The site on this PRC-barrel domain-containing protein poses a mixed chemical problem. Its strands and loops place nonpolar side chains beside acidic, basic and small polar ones, so a binder has to cover greasy surface while leaving the neighboring polar groups either paired or in water.

Target sequence: MLKSITEIGNSRVIDFDDSRILGKVTNWIINPEQRKISAFLIKPTGLFKTTLAVSTMDVIEYGPKLIIVKNESALVAPQEVVHLPKLIRQRYKVLGNPVVTQANKKLGTVSELLFETIDSTIQRIYVEPNFLGALKQPDLIISADKIIQITPQKIVVQNDDYAWQPTKTTAIAAH

Starting nanobody sequence: EVQLVESGGGVVQPGGSLRLSCVASRIDLRFRATAWYRQTPGNQRDWLATIFPRGLLKYADSVKGRFTVSRDNAKNTVYLQMNSLRPEDTALYYCRDLQYDYWGQGTLVTVSS

Backbone model:
Amino acid sequence: MLKSITEIGNSRVIDFDDSRILGKVTNWIINPEQRKISAFLIKPTGLFKTTLAVSTMDVIEYGPKLIIVKNESALVAPQEVVHLPKLIRQRYKVLGNPVVTQANKKLGTVSELLFETIDSTIQRIYVEPNFLGALKQPDLIISADKIIQITPQKIVVQNDDYAWQPTKTTAIAAH
Amino acid sequence: EVQLVESGGGVVQPGGSLRLSCVASRIDLRFRATAWYRQTPGNQRDWLATIFPRGLLKYADSVKGRFTVSRDNAKNTVYLQMNSLRPEDTALYYCRDLQYDYWGQGTLVTVSS
């Protein structure tokens, strides 16, 4: 099933075994080489709690603004997971990053990301193009197989004729 | 606003059965974790059972085998079927949406001779 990353933001984390609210998703961690969401960062319920992590492999179910794990043991300190602290420091945000082609043509910024819930792989990015006056244009939808590179600063995609209405055509103020 | 309304409470003899309903407005219970709780005077609310969005079920040990949760998506309603009721099941029964942590008003169940 495809899930929106922006919907997952601020999701509640609930355990299956005891139906307790464990905390909220505050961030997600991307592995750029695997093109996957590796973990969610969780603010636990309670005062002065340190940030914990849930591996996407330990998520039982995704709902609207909701993730379900088996129990509290799925929430671990980030340093207890090999490589997670390194991925966090590298800051592969993706959402809000510029998208460019291999020829450095600017397409816009990432407005949404869809991932597959079974294997946590990134499937699509939505790219918000430049403002087109009074006519709203849909986001560009770019399949993950057209992504060449994910960097902390930008997303590089294949050179292609992405479907986009020209500003002149859609912004004709004739009427 | 989200509203959850419980109904179906009443007075029943030991060994009897009741079916409680939780009807939701402004949310679709197909996509929610909905839980049942009960409370006796002066005590905390005790968790009884949960139905998860894809229909997985979890029961507290104290009611497993006697209580059953189900969902009717067409009526946007979650049910608690309570069988083999005992005097200690006397309580105010609540449904709860775990995602927004919203509670219904409760329905009273009394089990007595």

All structures and binding outcomes here are computed predictions, not experimental measurements. Residues are numbered sequentially along each chain, not by an antibody scheme. Each step makes one or more swaps in the parent sequence, meaning the best nanobody so far, and is judged against it.

## Step 1: P53Y/R54K/Q99Y

P53Y/R54K/Q99Y is computed to be strongly unfavorable and is dropped. In the parent sequence, CDR2 residue P53 rests on target E61 and L66, and R54 makes a backbone hydrogen bond to E61. Q99 in CDR3 hydrogen bonds to target R12 and P64 and lies against K65. The variant has no reliable pose. Bulky tyrosines may disrupt these close fits, but the swaps are not separated here.

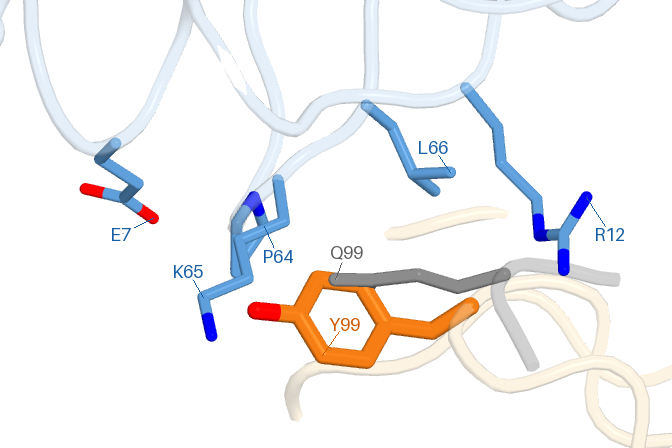
Q99Y near target E7, R12, P64, K65 and L66, with the old side chain gray, the new one orange and target residues blue. The close-ups each come from a single predicted structure, whose polar contacts are dashed; only those that persist from model to model count as bonds in the text.

## Step 2: D101E

The CDR3 swap D101E is computed to be unfavorable, so the parent sequence stands. D101 lies against target I21, whereas the glutamate variant cannot be placed with confidence. Since the charge is unchanged, the extra methylene may be the difficulty, though the contacts do not show why.

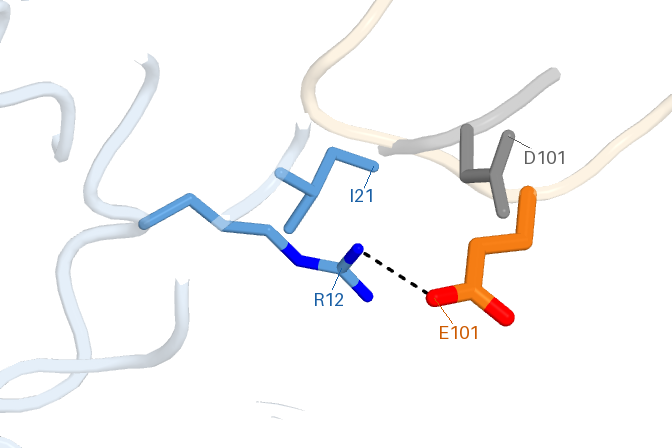
D101E with target R12 and I21.

## Step 3: T50Y/F52D/R54L

Three CDR2 swaps, T50Y/F52D/R54L, are together computed to be highly unfavorable and are not kept. Binder T50 hydrogen bonds to target S19, F52 covers target F16 and I68, and R54 meets target E61. No dependable pose emerges after the swaps. A carboxylate on nonpolar surface and a large ring in place of threonine are both plausible liabilities.

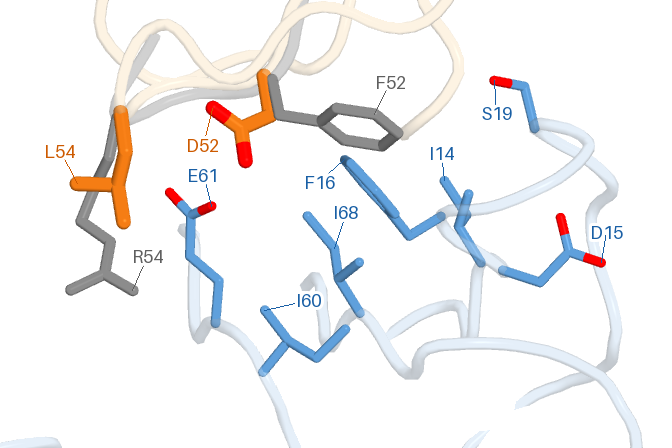
F52D/R54L laid onto the parent pose, with target I14, F16, S19, E61 and I68 among the residues drawn.

## Step 4: R54K

On its own, R54K is computed to be about neutral, and arginine stays. Lysine preserves both the backbone hydrogen bond to target E61 and the packing against it. This tolerance is reasonable for a bond made by the main chain and a similarly long, basic side chain. It also suggests that the loss in step 1 involves one or both tyrosines.

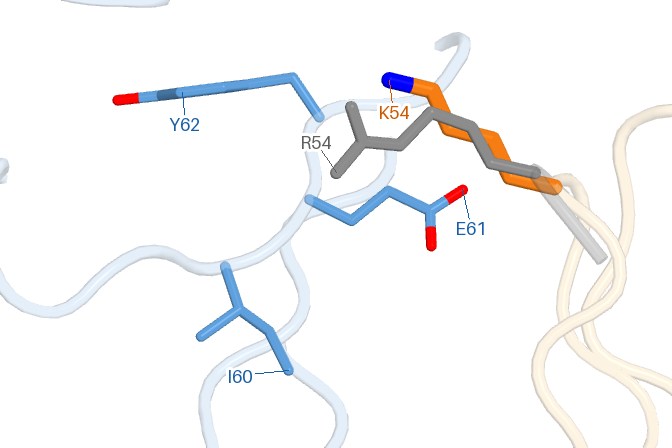
R54K beside target I60, E61 and Y62.

## Step 5: F52L

F52L, a single swap in CDR2, is computed to be strongly unfavorable and is discarded. The phenylalanine ring sits on target F16 and I68, and with leucine there is no trustworthy pose. Leucine is also nonpolar, so hydrophobicity alone appears insufficient. The patch probably needs the reach and flat face of the ring.

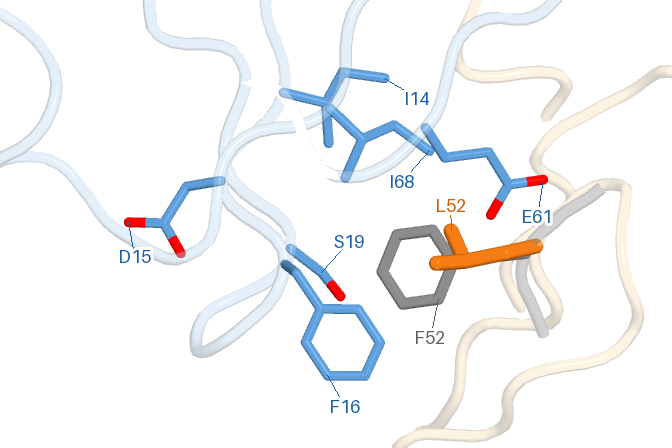
F52L among target I14, D15, F16, S19, E61 and I68.

## Step 6: F52I/R54Y/Y100D

The combination F52I/R54Y/Y100D is computed to be very unfavorable, leaving the parent sequence in place. It replaces the ring over target F16 and I68, the arginine at target E61, and a CDR3 tyrosine that only grazes target R12. The new contacts cannot be assigned. Given step 5, losing F52 could be enough, so little can be concluded about the other two swaps.

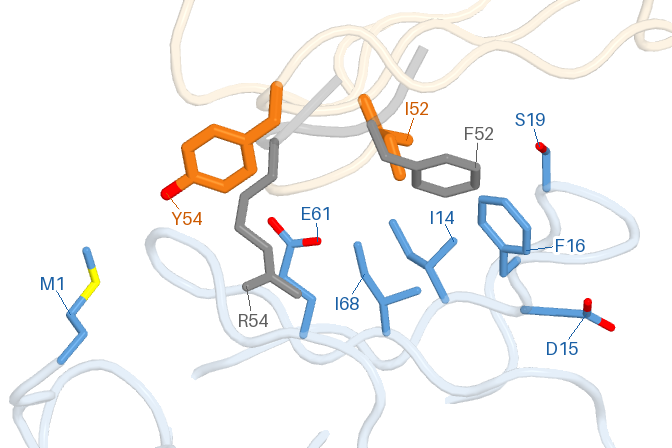
F52I/R54Y with nearby target residues, including I14, F16, E61 and I68.

## Step 7: F31Y/F52H/R96S

F31Y/F52H/R96S is computed to be unfavorable by a wide margin and is set aside. In the parent sequence, F31 in CDR1 leans on target P64, and R96 in CDR3 just reaches target I21. The variant finds no convincing pose. Histidine keeps a ring at position 52, but a smaller and more polar one that may suit target F16 and I68 poorly. The other swaps may also contribute.

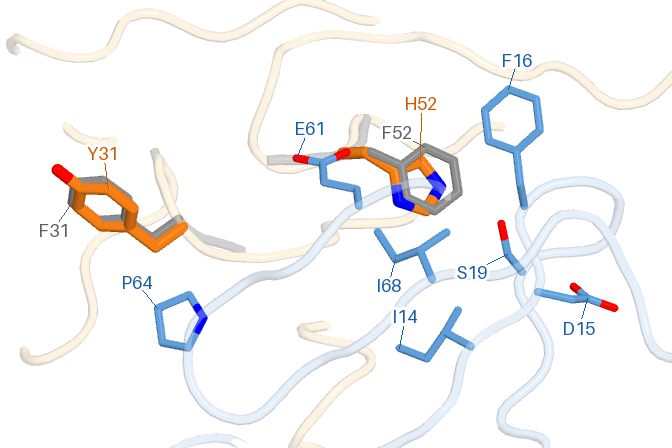
F31Y/F52H laid onto the parent pose, near target residues including I14, F16, P64 and I68.

## Step 8: L56F/R96E/Q99R

The result of L56F/R96E/Q99R is computed to be strongly unfavorable, and none of the swaps is retained. Beforehand, L56 in CDR2 contacts target F16, R96 skims target I21, and Q99 hydrogen bonds to target R12 and P64. Afterward, the binder's placement is uncertain. An arginine at position 99 might be repelled by target R12 and K65, although this step cannot distinguish that from the added ring or the charge reversal.

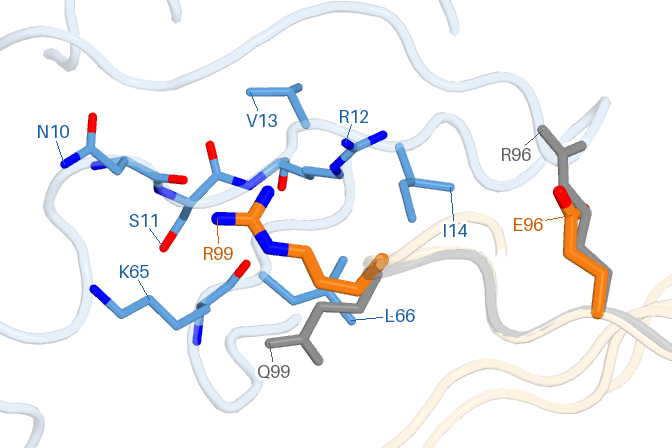
R96E/Q99R overlaid on the parent pose, with target residues including R12, I14, K65 and L66.

## Step 9: F52Y/R54W/D101N

Together, F52Y/R54W/D101N are computed to be highly unfavorable, and the parent sequence is unchanged. The original residues contact target F16 and I68, E61, and I21, respectively, while the variant yields no reliable contacts. Tyrosine may push a hydroxyl into nonpolar surface, but the bulk of W54 or the lost charge at binder position 101 could equally matter.

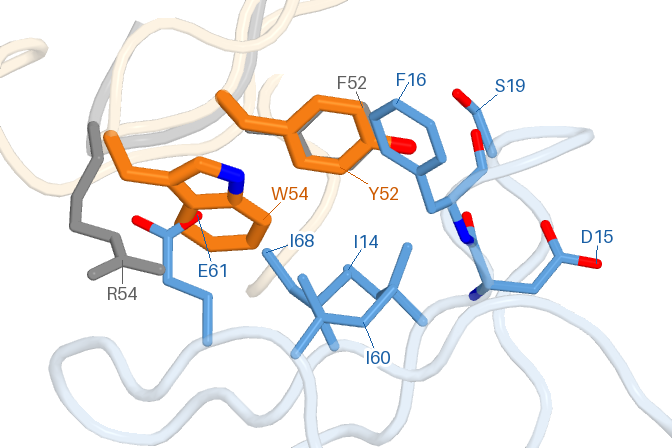
F52Y/R54W laid onto the parent pose, with target F16, I60, E61 and I68 among the residues drawn.

## Step 10: Y100E

Y100E is computed to be favorable and enters the parent sequence. The CDR3 tyrosine only brushes target R12, and the glutamate lightly touches both R12 and K65. Next door, binder Q99 shifts its packing from target K65 to L66. An acid near two basic residues plausibly improves the electrostatics, although no salt bridge is modelled. The similar Y100D in step 6 came with the loss of F52, which could have hidden any benefit.

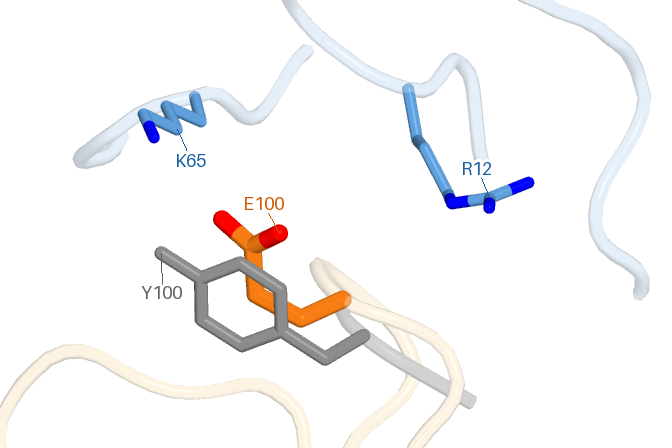
Y100E with target R12 and K65.

## Step 11: L56R

The CDR2 swap L56R is computed to make little difference and is not adopted at this step. Arginine lies against target F16 as leucine does. Its methylene groups can presumably supply similar nonpolar contact while the charged tip stays exposed.

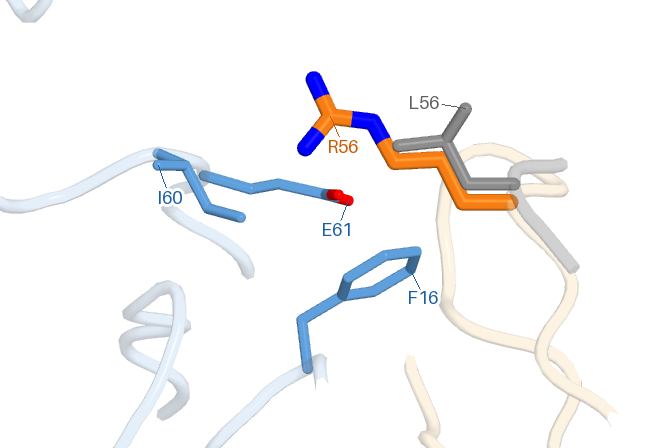
L56R near target F16, I60 and E61.

## Step 12: F31A

F31A is computed to be roughly neutral, so phenylalanine remains in CDR1. Alanine still contacts target P64 despite the loss of the whole ring. In contrast to F52, this aromatic side chain seems to add little to predicted binding.

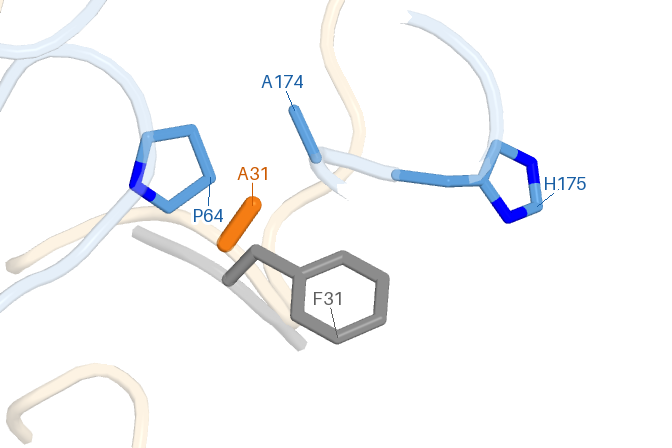
F31A with target P64, A174 and H175.

## Step 13: D28N/L56R/K58N

D28N/L56R/K58N is computed to be favorable, and all three swaps are carried forward. K58 in CDR2 lies against target F16 and D17 and forms a salt bridge with D17. N58 instead hydrogen bonds to the backbone of both residues. R56 keeps the contact with target F16, while position 28 in CDR1 has no stable contact before or after. Elsewhere, binder L98 gains a backbone hydrogen bond to target R12, and D101 loses its packing against target I21.

A short amide suits the exposed backbone of a loop, and L56R alone is neutral, so K58N is a plausible contributor. No variant isolates it, however, and the gain belongs to the set.

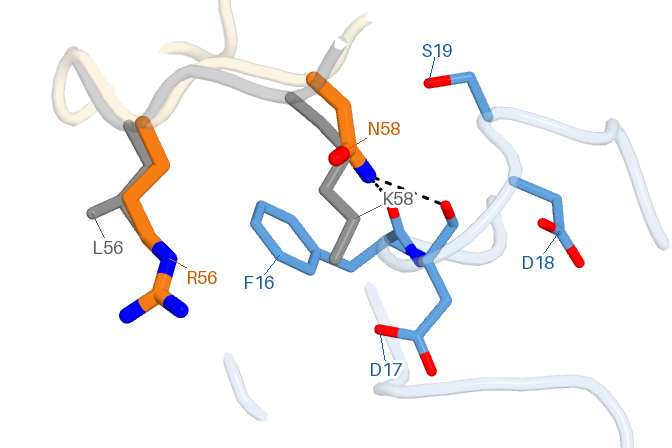
L56R/K58N beside target F16, D17, D18 and S19.

## Step 14: L98Y

In CDR3, L98Y is computed to be favorable and joins the parent sequence. Leucine contacts target I14 and makes a backbone hydrogen bond to R12. Tyrosine no longer shows that bond, but spreads across target I14, S19 and I21 and hydrogen bonds to the S19 backbone. CDR2 also gains packing, with F52 reaching target I14 and P53 reaching target G63 and I68. Tyrosine likely fits because its ring covers the isoleucines while its hydroxyl can pair with the adjacent loop.

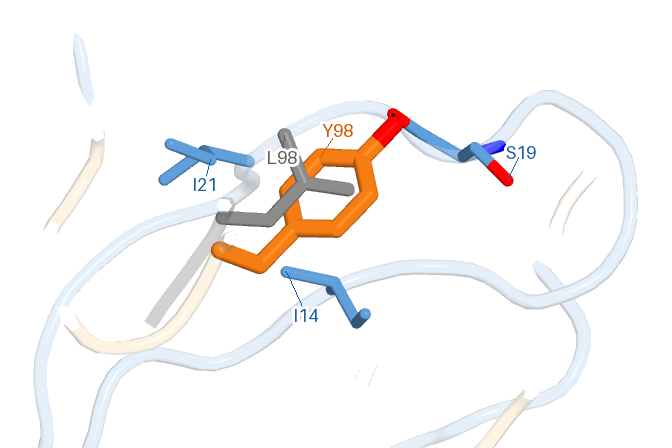
L98Y with target I14, S19 and I21.

## Step 15: F31W/G55Y/D101I

The set F31W/G55Y/D101I is computed to be very unfavorable and is dropped. In the parent sequence, F31 meets target P64, G55 in CDR2 has no lasting contact, and D101 only skims target R12 and I21. The variant cannot be confidently positioned, and these modest contacts do not explain so large a loss. Replacing glycine may distort the CDR2 turn, or either of the other side chains may fit poorly.

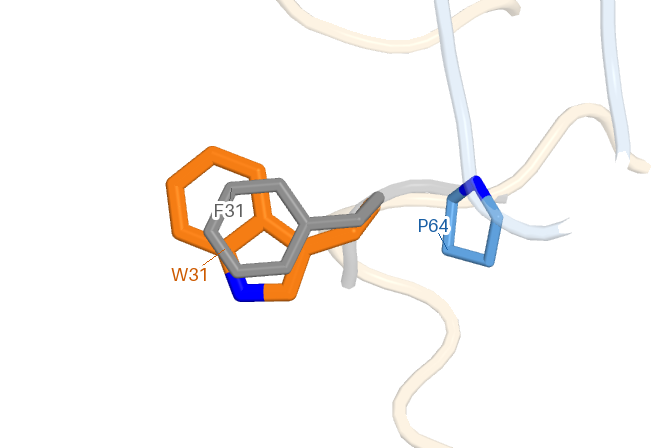
F31W next to target P64.

## Step 16: R56H/L57Y/N58Y

R56H/L57Y/N58Y, three adjacent CDR2 swaps, are computed to be strongly unfavorable and are not kept. In the current parent sequence, R56 lies on target F16 and forms a salt bridge with target E61. L57 grazes F16, and N58 hydrogen bonds to the target backbone at F16 and D17. No credible pose remains after the swaps. Three consecutive rings may crowd the target loop and forfeit these polar interactions, though their individual effects are unknown.

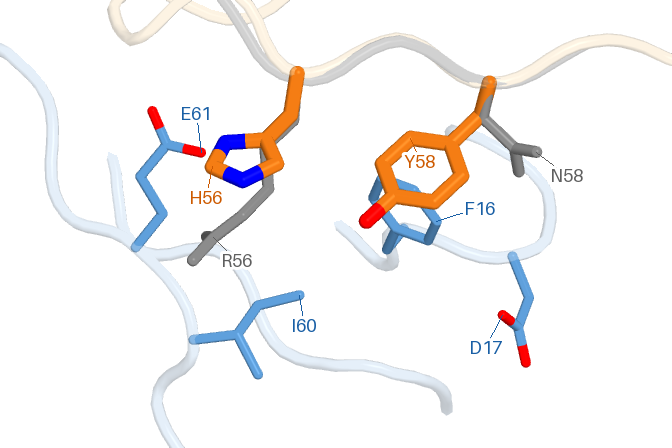
R56H/N58Y laid onto the parent pose, with target F16, D17, I60 and E61.

## The resulting design and the site's preferences

The best design is the one from step 14, which carries D28N/L56R/K58N/L98Y/Y100E. It is computed to be far more favorable than the starting nanobody, and its interface is predicted with moderate confidence.

Final sequence: EVQLVESGGGVVQPGGSLRLSCVASRINLRFRATAWYRQTPGNQRDWLATIFPRGRLNYADSVKGRFTVSRDNAKNTVYLQMNSLRPEDTALYYCRDYQEDYWGQGTLVTVSS

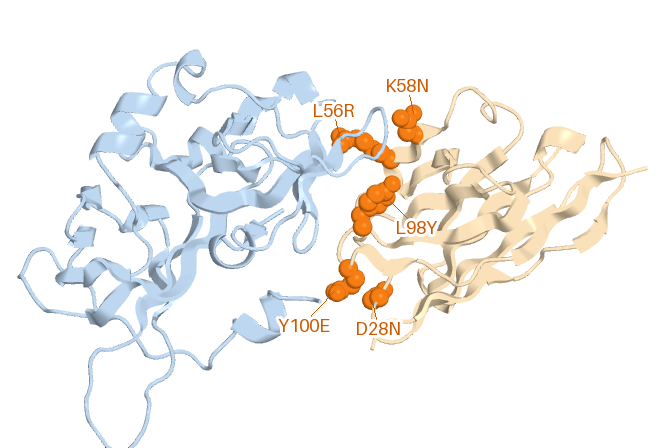
The whole final complex, with the target pale blue, the binder pale orange and side chains that differ from the start as orange spheres.

The predictions favor aromatic cover for the target's nonpolar center. Binder F52 lies over target I14, F16 and I68, with the compact P53 beside it on target L66 and I68. Y98 covers target I14 and I21 while bonding to the S19 backbone. Around this center, the modelled interface uses uncharged hydrogen bonding groups: framework W47 and CDR2 T50 at target S19, N58 at the backbone of target F16 and D17, and Q99 at target R12 and P64. Complementary charges appear to suit the rim, with long basic side chains at binder positions 54 and 56 near target E61, and glutamate at 100 near target R12 and K65. Lysine at 54, leucine or arginine at 56, and alanine at 31 are tolerated in the designs where they are compared.

The predictions argue most clearly against replacing F52, since every variant lacking it fares far worse, including the single swap to leucine. They also disfavor lengthening D101 to glutamate. Larger side chains at binder positions 50, 53, 55, 58 and 99 deserve caution, although that evidence comes only from combined swaps.